The target is the PpiC domain of the chaperone SurA from Hahella chejuensis.

Target sequence: AEEYHLAHILIALPENPSDAQRKEAESKVEKIRSQLDQGVDFKQLAITYSDASTATQGGDLGWRKPDQVPSLFADVAPKLAPGQTSEPIRNSSGVHFVAMLE

Starting nanobody, numbered sequentially along the chain: EVQLVESGGGLVQAGGSLRLSCAASGFTFSKYDMDWYRQAPGKQRVVVASIDGGGGTDYSNSVKGRFTISRDNAKNTVYLQMNSLKPEDTAVYYCAADNLRSPGKLSIYWGQGTQVTVSS

The two are predicted to dock like this:
Amino acid sequence: AEEYHLAHILIALPENPSDAQRKEAESKVEKIRSQLDQGVDFKQLAITYSDASTATQGGDLGWRKPDQVPSLFADVAPKLAPGQTSEPIRNSSGVHFVAMLE
Amino acid sequence: EVQLVESGGGLVQAGGSLRLSCAASGFTFSKYDMDWYRQAPGKQRVVVASIDGGGGTDYSNSVKGRFTISRDNAKNTVYLQMNSLKPEDTAVYYCAADNLRSPGKLSIYWGQGTQVTVSS
Repeated sequence: AEEYHLAHILIALPENPSDAQRKEAESKVEKIRSQLDQGVDFKQLAITYSDASTATQGGDLGWRKPDQVPSLFADVAPKLAPGQTSEPIRNSSGVHFVAMLE
Repeated sequence: EVQLVESGGGLVQAGGSLRLSCAASGFTFSKYDMDWYRQAPGKQRVVVASIDGGGGTDYSNSVKGRFTISRDNAKNTVYLQMNSLKPEDTAVYYCAADNLRSPGKLSIYWGQGTQVTVSS
């Protein structure tokens, strides 16, 4: 059966962030994007930047069948090639990245 | 124990409406993204509508404009208003919950499903 090995980064924002909170989050987003372009490992960036509980595990979500992928990523994740990271995905919790590890 | 219990399914004529409900317990409801998935016979289960803790919504193209997801955090309940129903909407509909912020491993919690059948 088809499965995806995914990892995740969250840059958390409250529901009504201040301008300063929003700018700080966007600065972190840009640092992540720049370092991904330079070839820095996604899991290392998760350890450094992610506010999600999985951060200390490199953002690792494990192997996921298609309907076990968090709904925020349901459309994006199947389209990622191994080693590819999504564009930033925004919701009320903040800014997210998802990566296909293999 | 986490529980998600769907209700409101049934048989309806094409063009009709149904309102699904999902009662949630066993977790802090306001912190979770809530979703409606559906699984048609012989097809994989797919998300059709989502609502995050702050009320932001997203819909699949096949239901956009016809379905409306909402939540009532005081009642720990998520709803799916389904209008202008078509035979291709026939499926088992599942309520689901996930939380990308919570401590520990991410898990998707699922209800048992409710059948929606749309006759032509």

All structures and effects on binding described here are predictions, not measurements, and may be mistaken.

The first step changes binder arginine 101 to glycine, and the variant scores below the starting design, which remains the incumbent. Arg101, in CDR3, rests against target Leu10, whereas glycine only grazes Leu10, Ser93 and His96. Arginine has a long hydrocarbon stem beneath its charge, and losing that cover for the leucine probably outweighs the new packing that appears elsewhere.

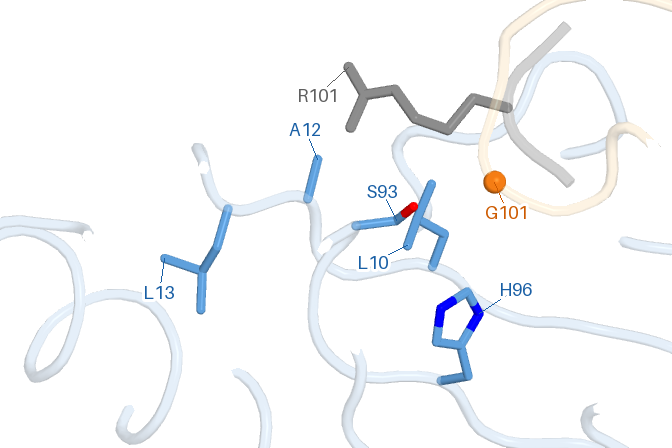
Arginine 101 (gray) to glycine (orange), with target Leu10, Ser93 and His96 in blue. These views use one predicted model apiece and draw its polar contacts as dashes; a bond that most other predictions lack is treated as absent in the text.

Changing the neighbouring serine 102 to glutamine scores far below the incumbent. The serine makes only light contact with target Ser53, and with glutamine the binder cannot be placed reliably. The loop may lack room for a longer side chain, though so faint a contact does not establish the cause.

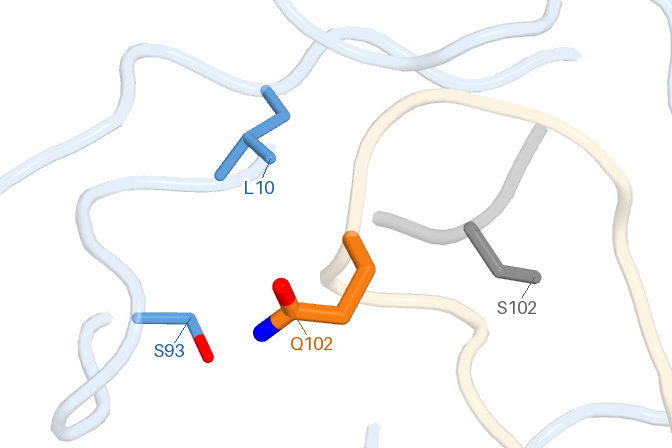
Serine 102 to glutamine, overlaid on the earlier pose, near target Leu10 and Ser93.

Leucine 100 to aspartate, also in CDR3, scores below the incumbent. Leu100 nestles among target His8, Pro70, Leu72, Phe73 and His96, while the variant has no dependable pose. Aspartate is similar in size, but burying its charge among these rings and nonpolar side chains would probably strip away water with little compensation.

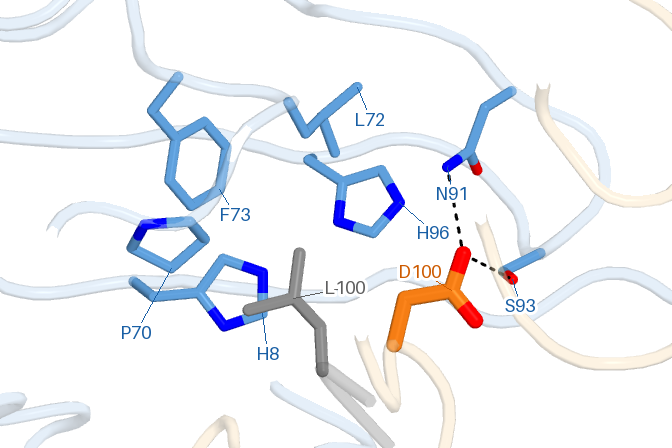
Leucine 100 to aspartate among target His8, Pro70, Leu72, Phe73 and His96.

In CDR1, the substitution of aspartate 35 to phenylalanine scores far below the incumbent. Asp35 forms a hydrogen bond with target Ser71, and no convincing complex emerges once it is replaced. A phenyl ring cannot accept that bond and may also crowd the serine.

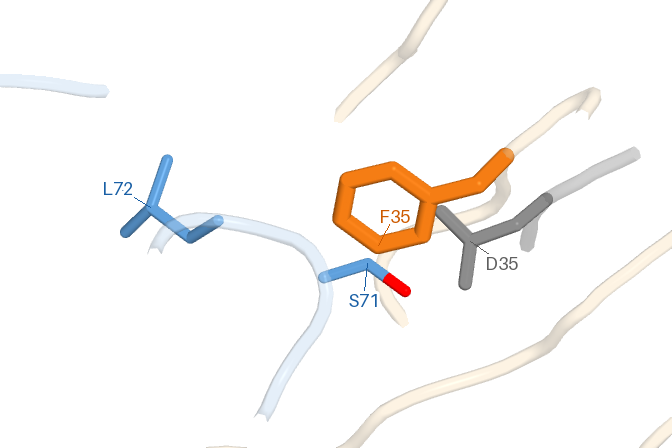
Aspartate 35 to phenylalanine beside target Ser71 and Leu72.

With glycine 54 to lysine, in CDR2, the design scores far below the incumbent. The backbone of Gly54 hydrogen-bonds to target Ser92; the placement of the lysine variant is uncertain. Lysine has the same backbone groups, so the likelier difficulty is its bulk, or a loop shape that only glycine adopts easily.

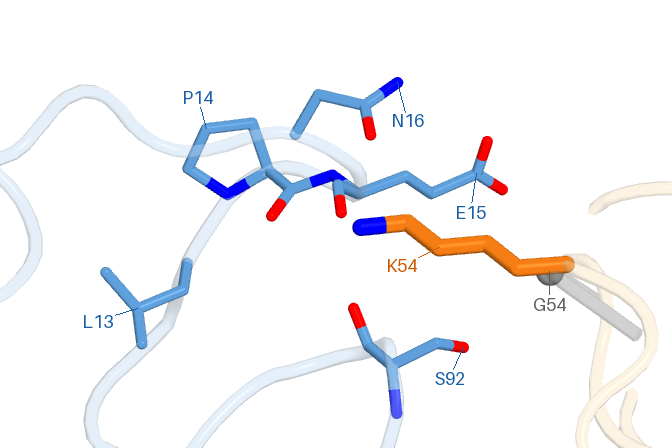
Glycine 54 to lysine, overlaid on the earlier pose, near target Pro14, Glu15 and Ser92.

Glycine 53 to leucine, in the same loop, scores above the incumbent and takes its place. Glycine skims target Ser92, and leucine adds only glancing contact with Glu15 and Ser93. Meanwhile binder Asp52 settles against Ser92, and Gly54 gives up its backbone hydrogen bond. The benefit may be indirect, with a side chain at 53 restricting the loop and helping to seat Asp52.

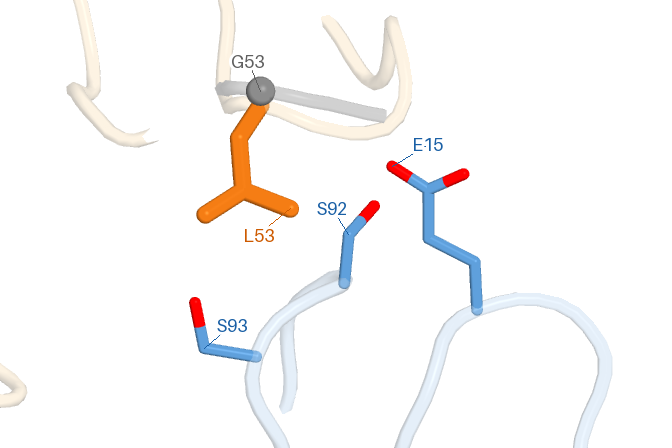
Glycine 53 to leucine near target Glu15, Ser92 and Ser93.

The next step pairs aspartate 52 to serine with aspartate 98 to valine, and scores far below the incumbent. Asp52 hydrogen-bonds to the backbone and side chain of target Ser92, while Asp98, in CDR3, just reaches target Pro70 and Ser71. The variant yields no trustworthy pose. Loss of the Ser92 bonds is a plausible cause, but this step cannot separate the substitutions.

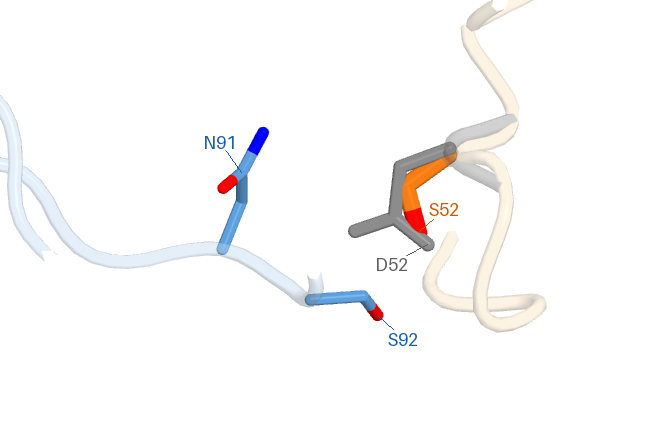
Aspartate 52 to serine, overlaid on the earlier pose, beside target Asn91 and Ser92.

Aspartate 98 to glutamate scores far above the incumbent and is carried forward with Leu53. Where aspartate scarcely meets target Pro70 and Ser71, glutamate lies against both and hydrogen-bonds to the backbone and hydroxyl of Ser71. The charge is unchanged, so the gain most likely comes from reach: an extra methylene brings the carboxylate within bonding distance.

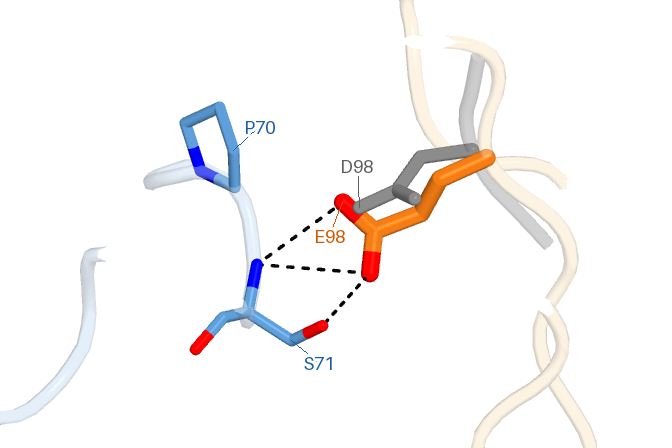
Aspartate 98 to glutamate beside target Pro70 and Ser71.

Further along CDR3, serine 107 to glutamate scores below the incumbent. Ser107 brushes target Arg64, but glutamate forms no lasting contact with the target, despite the opposite charge nearby. Binder Leu100 loses its packing against target Leu72 and His96, although the Arg101 backbone gains a hydrogen bond to target Ser53. The loop appears to shift at the expense of its hydrophobic anchor.

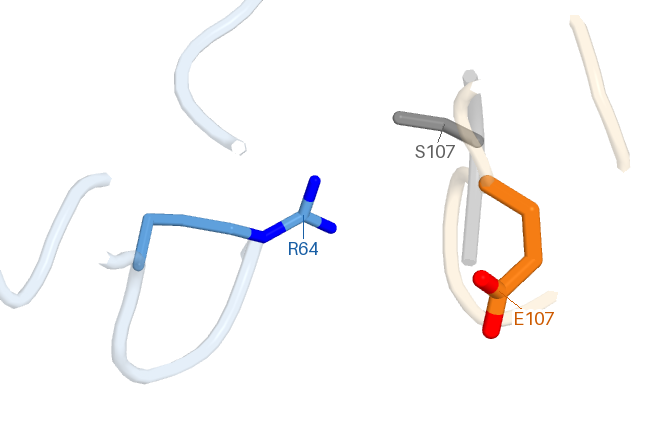
Serine 107 to glutamate near target Arg64.

Made together, leucine 53 to serine and leucine 106 to glycine score above the incumbent, and both are kept. Binder position 53 stays at the fringe, now near target Ser92 and Ser93, and position 106 has no steady contact before or after. Elsewhere, the backbones of binder Arg101 and Pro103 gain hydrogen bonds to target Ser53 and Arg64 respectively, while Glu98 loses its packing against Ser71. Glycine may let CDR3 settle differently, but neither substitution can be credited alone.

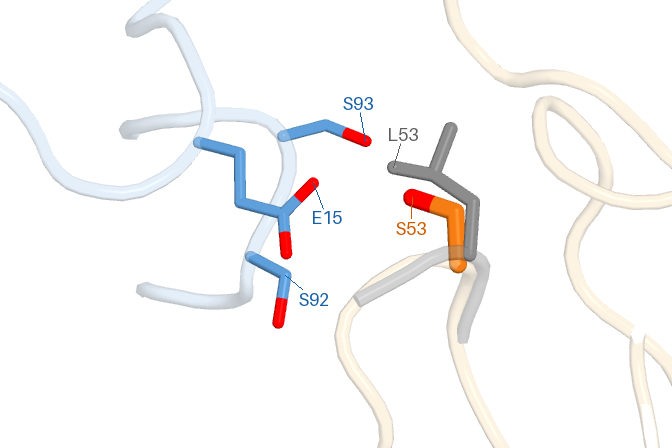
Leucine 53 to serine near target Glu15, Ser92 and Ser93.

Aspartate 33 to asparagine, in CDR1, scores below the incumbent. A faint contact with target Asn91 disappears, which hardly explains the result. Because the side chains are nearly alike in shape, the negative charge may matter.

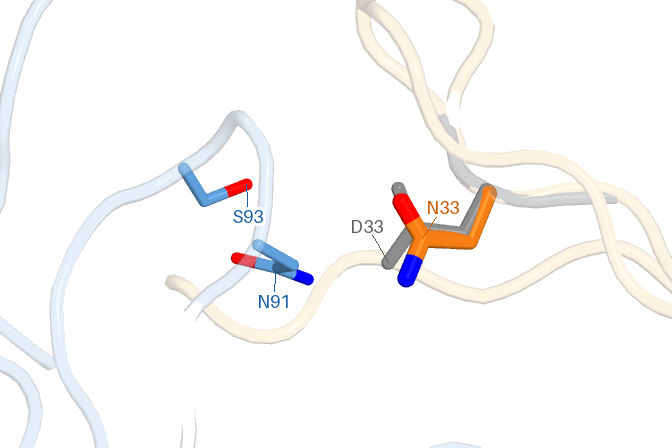
Aspartate 33 to asparagine near target Asn91 and Ser93.

A variant combining aspartate 52 to leucine with leucine 100 to aspartate scores far below the incumbent. Its position on the target is unresolved. The exchange puts a hydrocarbon where hydrogen bonds hold target Ser92, and a charge where leucine fills the patch around target Phe73. Both mismatches probably contribute.

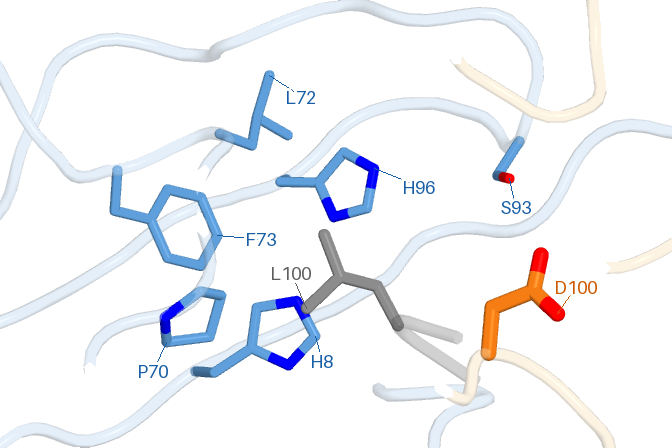
Leucine 100 to aspartate, overlaid on the earlier pose, among target His8, Pro70, Leu72, Phe73 and His96.

On its own, aspartate 52 to serine scores far below the incumbent. The hydrogen bonds and packing at target Ser92 give way to marginal contact with Ser92 and Ser93. Binder Ser50 also loses its hydrogen bond to target Ser71, and Arg45 its packing against target Asp67. A short hydroxyl side chain seems unable to replace a carboxylate that helps position the wider interface.

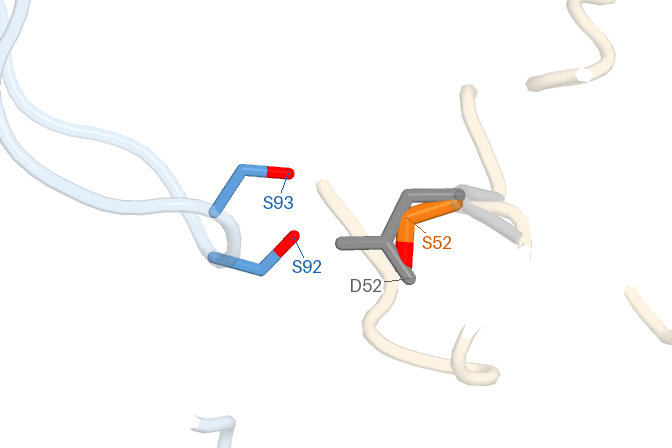
Aspartate 52 to serine beside target Ser92 and Ser93, with the old binder overlaid on the new pose.

Changing binder serine 53 to arginine scores about level with the incumbent, so serine stays. Either residue only skirts target Ser92 and Ser93. Tolerance of such different sizes and charges suggests a side chain that faces mostly into solvent.

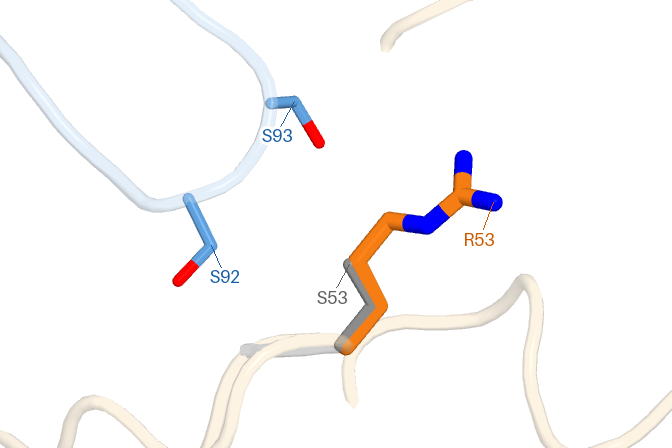
Serine 53 to arginine near target Ser92 and Ser93.

Returning glutamate 98 to aspartate scores below the incumbent. Packing against target Pro70 and the hydrogen bonds to Ser71 dwindle to slight contact. The reversal supports the inference that side-chain length matters here, even with Ser53 and Gly106 now in the binder.

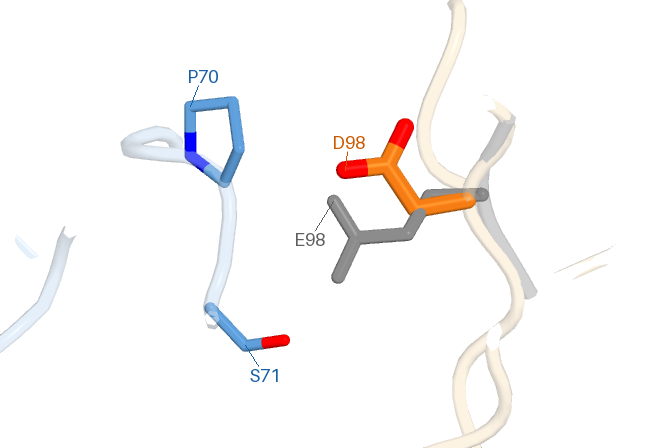
Glutamate 98 to aspartate beside target Pro70 and Ser71.

Lysine 105 to proline, in CDR3, scores much the same as the incumbent and is not retained. Lysine grazes target Trp63 and Arg64, and proline grazes Leu61 and Arg64. Neither engages firmly, and the loop apparently accepts both the lost charge and the stiffer backbone.

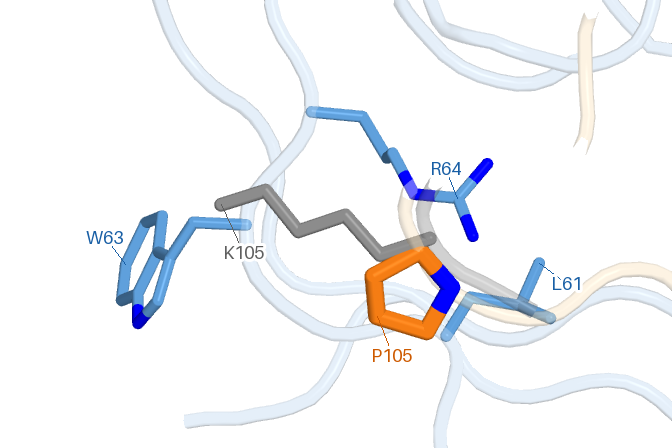
Lysine 105 to proline near target Leu61, Trp63 and Arg64.

In CDR2, glycine 55 to glutamine scores on a par with the incumbent, which stands. Contact with target Ser92 is minimal before and after, so the added side chain probably finds free space but no partner.

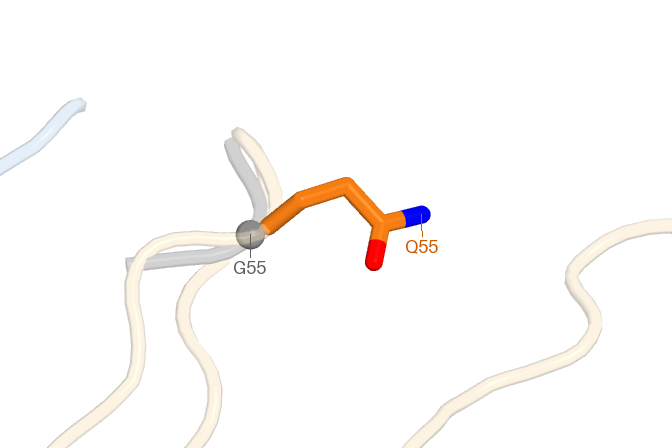
Glycine 55 to glutamine, with no target residue close enough to be drawn.

Glycine 54 to tyrosine scores far below the incumbent. Glycine by now only brushes target Ser92, whereas tyrosine presses against Pro14, Glu15 and Ser93. Binder Glu98 also gains packing against target Ser71, and Ile108 a backbone hydrogen bond to target Gln68. However, binder Asp52 and Arg45 lose their packing against target Ser92 and Asp67, and the bond from binder Ser50 to Ser71 breaks. The ring seems to win its contacts by displacing more valuable ones, consistent with the trouble lysine causes here.

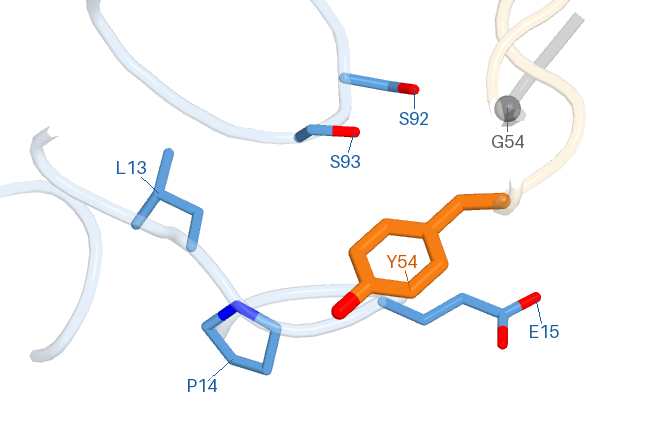
Glycine 54 to tyrosine among target Pro14, Glu15, Ser92 and Ser93.

The best design carries glycine 53 to serine, aspartate 98 to glutamate and leucine 106 to glycine. It scores far above the start, and its interface is predicted with confidence.

Its sequence is: EVQLVESGGGLVQAGGSLRLSCAASGFTFSKYDMDWYRQAPGKQRVVVASIDSGGGTDYSNSVKGRFTISRDNAKNTVYLQMNSLKPEDTAVYYCAAENLRSPGKGSIYWGQGTQVTVSS

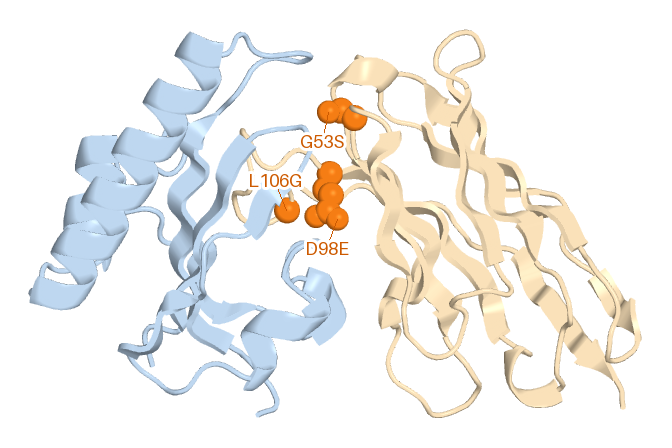
The final complex, with the target pale blue, the binder pale orange and the side chains that differ from the start as orange spheres.

The predictions favor a binder that combines a hydrophobic anchor with well-placed carboxylates. Leucine at 100 fills the target patch of His8, Pro70, Leu72, Phe73 and His96, and the long side chain of Arg101 covers target Leu10. Aspartate at 52 holds target Ser92, while glutamate at 98 has the length to join binder Asp35 and Ser50 in hydrogen bonding to target Ser71. The CDR3 backbone bonds to target Ser53 and Arg64. In the framework, Tyr37, Trp110 and a salt bridge from Arg45 engage target Asp67, although no step tests these positions.

The predictions disfavor aspartate at 100, shorter side chains at 52, 98 or 101, an aromatic ring at 35, asparagine at 33, glutamine at 102 and glutamate at 107. They prefer glycine at 54, even over a residue that makes more contact itself. They leave the most freedom at binder positions 53, 55 and 105, on the rim of the interface.